A tryptophan sits on a helix of our target, with histidine and phenylalanine nearby and a stretch of strongly acidic surface alongside. The target is barstar, the bacterial inhibitor of the ribonuclease barnase.

Here is its sequence: MGLYLCVFDDGDELEGVEVGSYADFGFFRDSVTELLEGGKTGDKYPTLILHSDCDGEWTLAECERLKGELEDISAKFRDLPAIQYQSDWQRHVAHFLGLKPTCLYDSFIDVDGEPVLERLSRLCSVAIQSGQSIVFQ

And here is the 66-residue minibinder we start from: HLSLREQPIVLKATKQIVRERANDAIQGGASPEEEKEITADFAMLVALKAEYEEVKARYLVERANQ

Computed backbone of the complex, before any changes:
Amino acid sequence: MGLYLCVFDDGDELEGVEVGSYADFGFFRDSVTELLEGGKTGDKYPTLILHSDCDGEWTLAECERLKGELEDISAKFRDLPAIQYQSDWQRHVAHFLGLKPTCLYDSFIDVDGEPVLERLSRLCSVAIQSGQSIVFQ
Amino acid sequence: HLSLREQPIVLKATKQIVRERANDAIQGGASPEEEKEITADFAMLVALKAEYEEVKARYLVERANQ
């Protein structure tokens, strides 16, 4: 089982992101720290980087901050070179969808082959628009 | 035509089936015909996701108008 992030409204799922394994998410966050924070964990992106999986959610206030962090990371990763997909499943889904990473932004994909940064940004937008939190499932 | 509640349920069930078939084919060595079938399965998933996005978009517009 991996990490699934969701926004609910009245018990109905409005948006869900199947990120992958906790190791996949860890590699993504470590890459942000190494490349954009100079190895100083959470110095620039504390909402993304310092959030514990045990907290169970990003609150509405946190989603507003997280969205800004993700927008900045997305802009910077678009200007960085691509890396290979790290997991076997990522390579399999990329094979069947005909995906190749073009920059660092699209080198981190979810289980469906969509860029993690895009999916997390949209999840924040849905949370903000609906007045809801993002829940760790 | 699926509702907002039904869309994620159907999508998740369909994803599981397609992922199991893809994983089994990779382990057993996929023939060219199997590769085409699995590629079509992923194209179907993309279409189901697009339908879900459309239903969500309408829901969020309607919710904002209330």
């Amino acid at each position: 089982m991996g990490l699934y992030l969701c926004v609910f409204d009245d018990g109905d799922e409005l948006e869900g992101v199947e990120v992958g394994s906790y190791a996949d998410f860890g590699f993504f966050r470590d890459s942000v720290t190494e490349l954009l924070e100079g190895g100083k964990t959470g110095d620039k992106y504390p909402t993304l980087i310092l959030h514990s999986d045990c907290d169970g959610e990003w609150t509405l206030a946190e989603c507003e901050r997280l969205k800004g962090e993700l927008e900045d990371i997305s802009a910077k990763f678009r200007d960085l070179p691509a890396i290979q997909y790290q997991s076997d499943w990522q390579r399999h889904v990329a094979h069947f969808l005909g995906l190749k990473p073009t920059c660092l932004y699209d080198s981190f994909i979810d289980v469906d082959g969509e860029p993690v940064l895009e999916r997390l940004s949209r999840l924040c937008s849905v949370a903000i628009q609906s007045g809801q939190s993002i829940v760790f499932q | 035509h699926l509702s907002l509640r039904e869309q994620p349920i159907v999508l998740k069930a369909t994803k599981q089936i397609v992922r199991e078939r893809a994983n089994d084919a990779i382990q057993g060595g996929a023939s060219p015909e199997e590769e085409k079938e699995i590629t079509a399965d992923f194209a179907m998933l993309v279409a189901l996701k697009a339908e879900y996005e459309e239903v969500k978009a309408r829901y969020l517009v309607e919710r904002a108008n209330q």

Whenever I describe a structure or an effect on binding, I mean a computed prediction and never a measurement.

The binder brings two helices to the site. Its Ile26, Ile38 and Phe42 cover the aromatic patch formed by barstar's Trp89, His92 and Phe96, while its lysines and arginines reach toward barstar's acids. Each mutant is made from, and compared with, the best design so far, which I call the parent sequence.

We begin with I38V+L60P, which is predicted to be severely damaging. In the parent sequence, binder Ile38 rests on target Phe96 and binder Leu60 on target Gln129. The mutant cannot be placed reliably, so we have no new contacts to inspect. Valine shortens the reach at position 38, and proline, lacking a backbone amide hydrogen, may disrupt the second helix, but we cannot separate their effects.

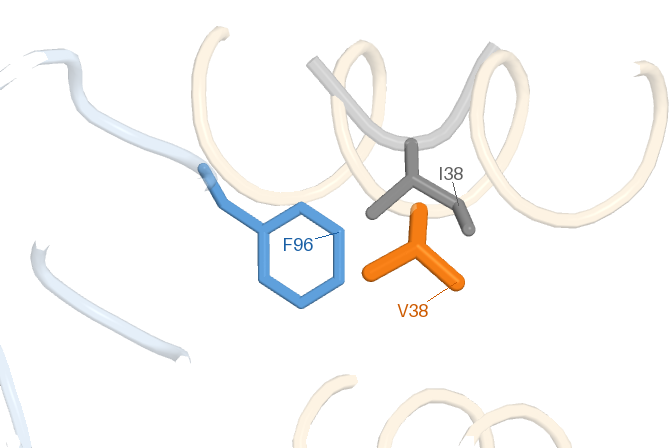
Binder mutation I38V beside target Phe96, with the old side chain gray, the new one orange and target residues blue. In every panel, a dashed line is a polar contact in that particular model; the text goes by what most predictions agree on, which may be fewer bonds.

Y52D is predicted to improve binding. Binder Tyr52 makes a hydrogen bond to the backbone of target Glu13, whereas the short aspartate has no lasting partner. Around it, binder Lys56 switches its salt bridge from target Glu15 to Glu13, and binder Leu4 settles against target Asp12. An extra acid is an unlikely match for this surface, so the benefit may come from those rearrangements. This becomes the parent sequence.

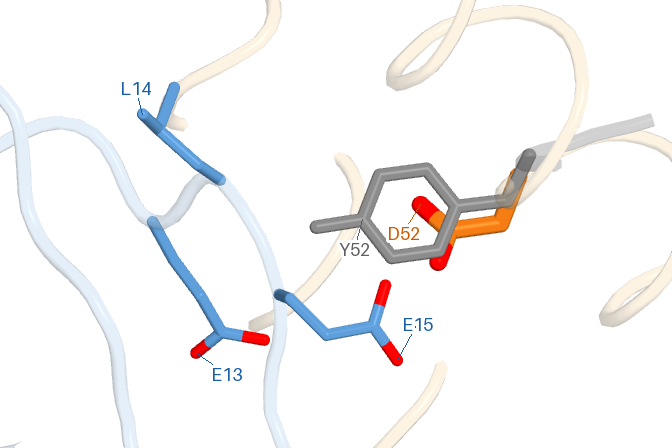
Binder mutation Y52D with target Glu13, Leu14 and Glu15.

With V46T+Y59W, the prediction is greatly impaired binding. Binder position 46 only grazes target Leu97, as either valine or threonine. At binder position 59, tryptophan still lies against target Leu14 but gives up the tyrosine's hydrogen bond to target Asp9. The bridge from binder Lys56 to target Glu13 also goes. The missing hydroxyl is a plausible cause, though the threonine may contribute, and we keep neither mutation.

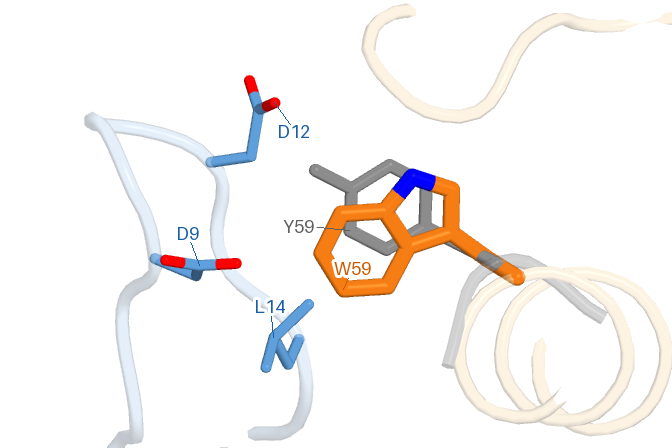
Binder mutation Y59W with target Asp9, Asp12 and Leu14.

I17A+N23E, both in the first helix, is predicted to be advantageous. Binder position 17 makes no persistent contact with barstar before or after. Binder Asn23 merely brushes target His92, while the longer glutamate lies against target Trp89, and binder Lys15 gains a salt bridge to target Glu18. Glutamate's extra methylene may help it reach the indole ring, although this pair alone cannot tell us which mutation matters. Both join Y52D in the parent sequence.

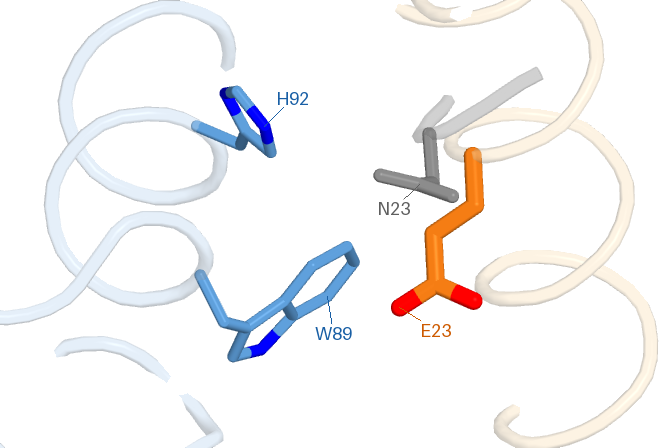
Binder mutation N23E near target Trp89 and His92.

F42L is predicted to impair binding. Binder Phe42 spans target Trp89, Val93, Phe96 and Leu97, and leucine retains only Trp89 and Phe96. The hydrogen bond from binder Glu35 to target His95 disappears too. In this pose, the smaller side chain seems to cover the hydrophobic patch less fully, and the parent sequence stands.

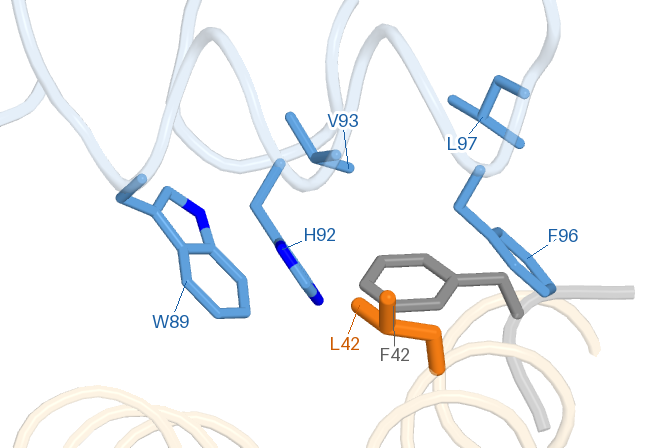
Binder mutation F42L among target Trp89, His92, Val93, Phe96 and Leu97.

For D52Y, the predicted effect is highly damaging. Binder Asp52 now sits near the like charge of target Glu13, and tyrosine replaces that encounter with its original backbone hydrogen bond. Locally that looks attractive. However, binder Lys56 pairs with target Glu15 again, binder Glu53 approaches that same acid, and binder Leu4 leaves target Asp12. I infer that the surrounding arrangement outweighs the restored bond here.

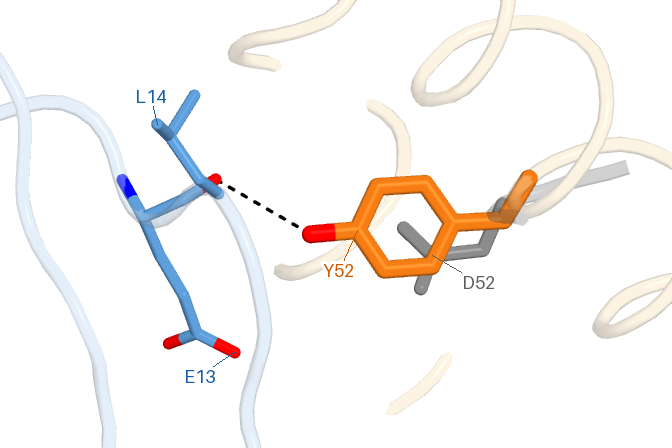
Binder mutation D52Y beside target Glu13 and Leu14.

E23N+F42L is predicted to impair binding sharply. Binder Asn23 scarcely reaches target Trp89, where the glutamate rests, and binder Leu42 again misses target Val93 and Leu97. Farther away, binder Tyr59 loses its hydrogen bond to target Asp9. The setback is larger than with F42L alone, which suggests that glutamate at position 23 is useful, at least in this background.

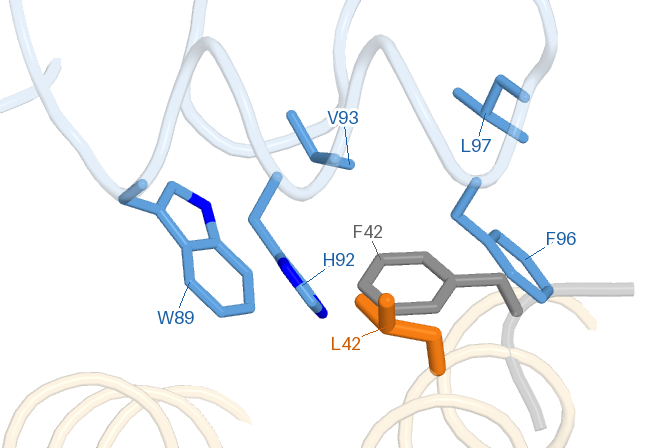
Binder mutation F42L facing target Trp89, His92, Val93, Phe96 and Leu97.

Now take E23N+D41L, which is predicted to be damaging. This time binder Asn23 stays against target Trp89, and binder position 41 has no stable partner on barstar as either residue. Yet the whole binder shifts, and its Lys15 loses salt bridges to target Glu18 and Asp112. Those losses could account for the result, but contacts at the mutated positions do not explain the movement.

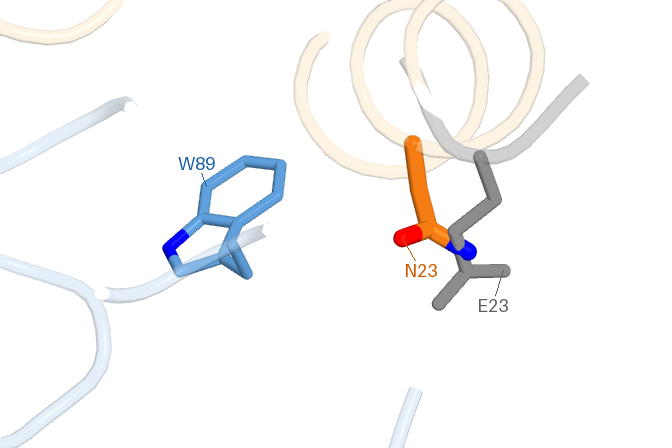
Binder mutation E23N at target Trp89, with the old binder superimposed on the new pose.

L60I is predicted to impair binding. In the current parent sequence, binder Leu60 leans on target Val126, and isoleucine does the same, so the contacts offer no explanation. Isoleucine branches closer to the backbone and generally suits a helix less well, which is one possible reason. Leucine stays.

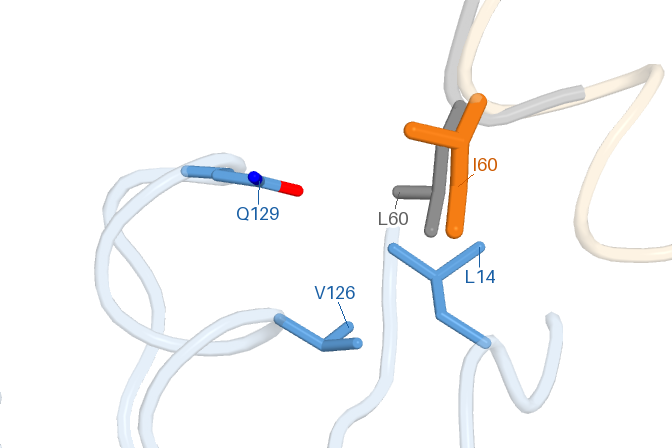
Binder mutation L60I with target Leu14, Val126 and Gln129.

The pair E23M+R63H is predicted to be very damaging. Binder Arg63 forms a salt bridge with target Asp9 and a hydrogen bond to the backbone of target Ser130. Histidine, shorter and mostly uncharged, holds neither. Meanwhile, methionine at binder position 23 contacts target His92 in place of Trp89, and binder Arg19 and Ala22 also leave that tryptophan. Both the acidic and aromatic regions are disturbed, so either mutation could be responsible.

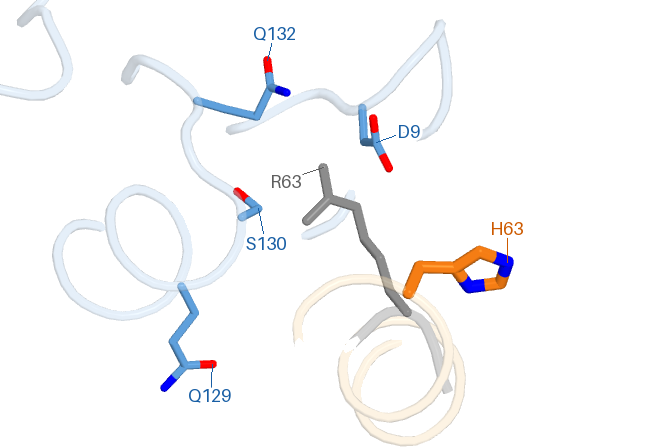
Binder mutation R63H with target Asp9, Gln129, Ser130 and Gln132.

F42V is predicted to impair binding severely. Of the target residues that binder Phe42 covers, valine reaches only Phe96, leaving Trp89, Val93 and Leu97. Binder Thr39 picks up a contact with target Phe96, but binder Glu35 loses its bond to target His95. On this parent sequence, the decline from phenylalanine through leucine to valine suggests that position 42 needs enough bulk to reach across the patch.

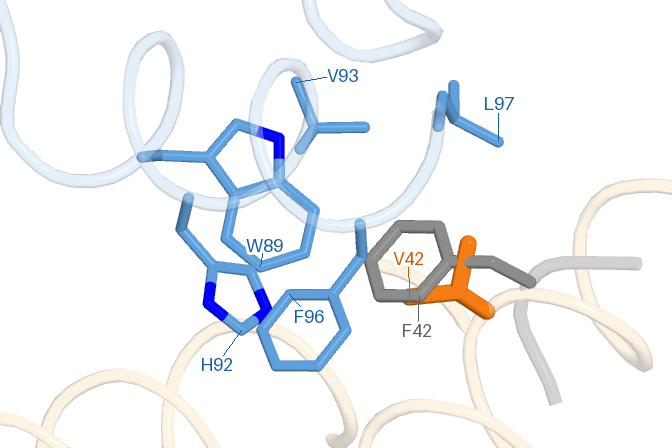
Binder mutation F42V among target Trp89, His92, Val93, Phe96 and Leu97.

For Y59F+L60F, the prediction is strongly damaging. Binder Phe59 keeps its contact with target Leu14 but has no hydroxyl to offer target Asp9. Binder Phe60 touches target Leu14 as well as the leucine's partner, Val126, and binder Lys56 trades target Glu13 for Glu15. The added hydrophobic contact apparently fails to offset the polar changes, or the larger ring may itself fit poorly.

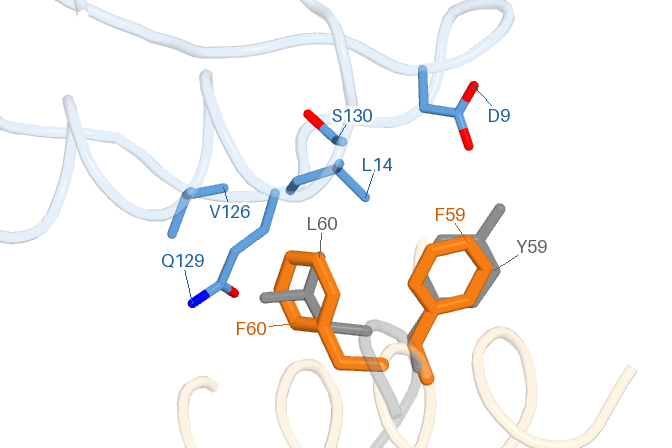
Binder mutations Y59F+L60F with target Asp9, Leu14, Val126, Gln129 and Ser130.

I38M+K49E is predicted to impair binding drastically. In the parent sequence, binder Ile38 touches target Phe96, and binder Lys49 bridges target Asp112 and Glu114, despite target Arg119 nearby. No trustworthy placement emerges for the mutant. Reversing the charge beside those acids would probably turn attraction into repulsion, though the flexible methionine may share the blame.

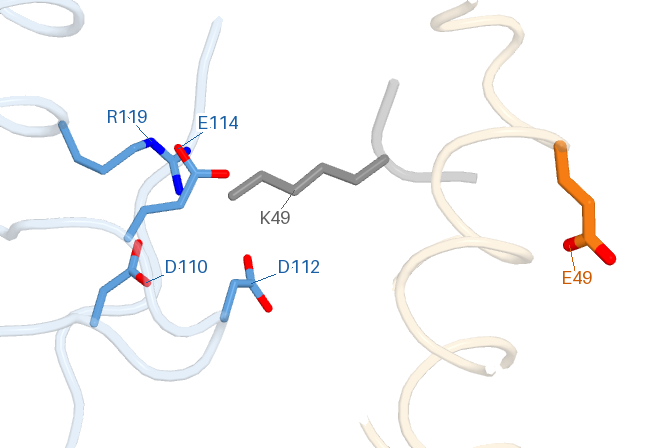
Binder mutation K49E, overlaid on the earlier design's pose, with target Asp110, Asp112, Glu114 and Arg119.

F42L+D52Y is predicted to be advantageous, even though each mutation alone is predicted to damage this same parent sequence. Together they shift the pose. Binder Leu42 gives up target Val93 and Leu97 but now meets His92 as well as Trp89 and Phe96. Binder Tyr52 makes a hydrogen bond to target Glu13, replacing the aspartate's like-charge encounter. Binder Ile26 also gains target Trp89, and binder Glu35 moves its hydrogen bond from target His95 to His92. The two side chains seem to suit a seating that neither achieves alone, and we carry both forward.

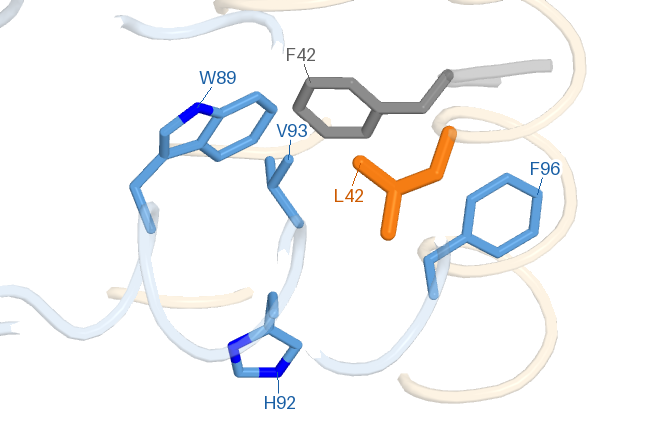
Binder mutation F42L with target Trp89, His92, Val93 and Phe96, the old binder superimposed on the new pose.

On this new parent sequence, K49Q is predicted to be damaging. Binder Lys49 lies against target Asp112 and forms a salt bridge with it, while neutral glutamine hardly makes contact. Binder Glu35 and Leu42 both lose target His92. Removing the positive charge should ease any repulsion from target Arg119, so the result suggests that the salt bridge is worth more than that relief.

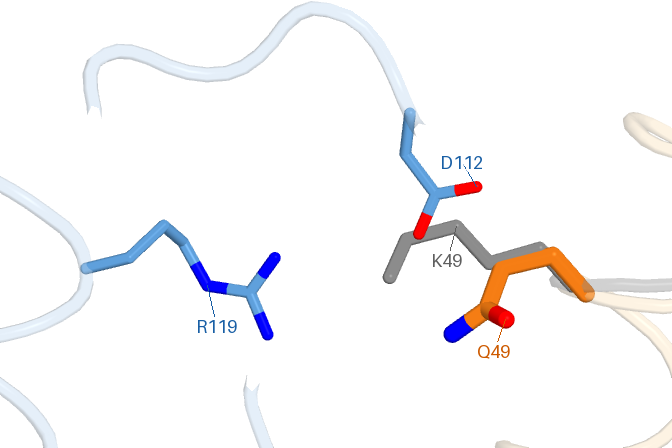
Binder mutation K49Q with target Asp112 and Arg119.

L60I+R63H brings a large predicted impairment of binding. In the shifted pose, binder Leu60 rests on target Leu14, and binder Arg63 pairs with target Asp9 and Asp12 while bonding to the Asp9 backbone. Neither replacement keeps a steady hold on barstar, and binder Glu23 and Ile26 come away from target Trp89. Releasing this end of the second helix may unsettle the wider interface.

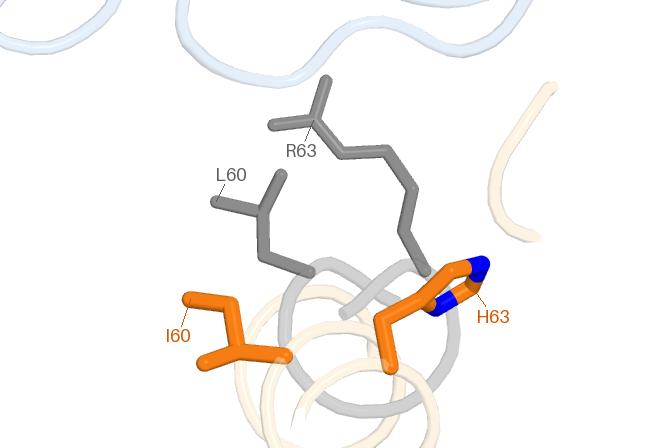
Binder mutations L60I+R63H, with the old binder overlaid on the new pose and no target residue near enough to draw.

R5H+K12H is predicted to be heavily damaging. Binder Arg5, in a loop, forms a salt bridge with target Asp12, and binder Lys12 forms one with target Glu13 while bonding to target Tyr4. The histidines do find partners: binder His5 makes hydrogen bonds to target Asp12 and the Gly11 backbone, and binder His12 bonds to target Glu18 and still touches Tyr4. Both salt bridges are gone, however, suggesting that largely neutral rings are poor substitutes for charge on this surface.

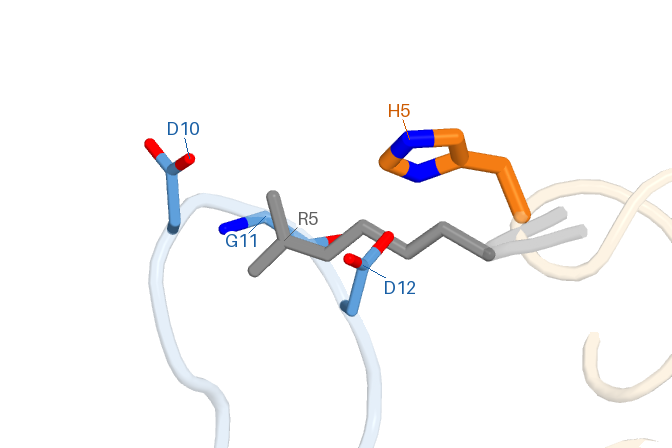
Binder mutation R5H with target Asp10, Gly11 and Asp12, the old binder superimposed on the new pose.

The best design overall is therefore the one produced by F42L+D52Y. Since position 52 has returned to tyrosine, it differs from the start by I17A+N23E+F42L. It is predicted to bind far better than the starting design, and its interface is modelled with confidence.

Here is its sequence: HLSLREQPIVLKATKQAVRERAEDAIQGGASPEEEKEITADLAMLVALKAEYEEVKARYLVERANQ

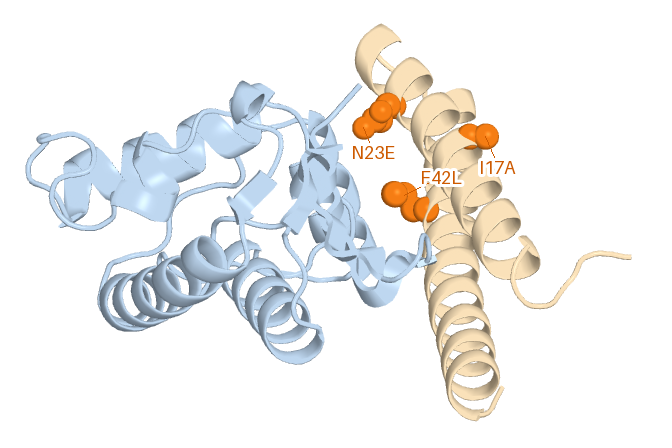
The whole final complex, with barstar pale blue, the binder pale orange and side chains that differ from the start as orange spheres.

So what does barstar want from a binder? Over its Trp89, His92 and Phe96, the predictions favor a broad, mostly hydrophobic surface built around binder Ile26 and Leu42, supported by Ala22, Thr39, Ala43, Leu45 and Val46, with Glu23 against the tryptophan. Binder position 42 needs a sizeable hydrophobic side chain chosen together with position 52: phenylalanine does better with aspartate, and leucine does best with tyrosine.

Along the acidic surface, the predictions favor long, positively charged side chains at binder positions 5, 12, 15, 19, 49, 56 and 63, although only Lys49 is tested by itself. They also favor keeping binder Leu60 and, judging from paired mutations, the hydroxyl-bearing Tyr59. They argue against histidine in place of those charges, a neutral or acidic residue at 49, valine at 42, and probably proline within the second helix. They also warn against judging coupled positions separately, because two mutations that are each predicted to impair binding can together be predicted to improve it.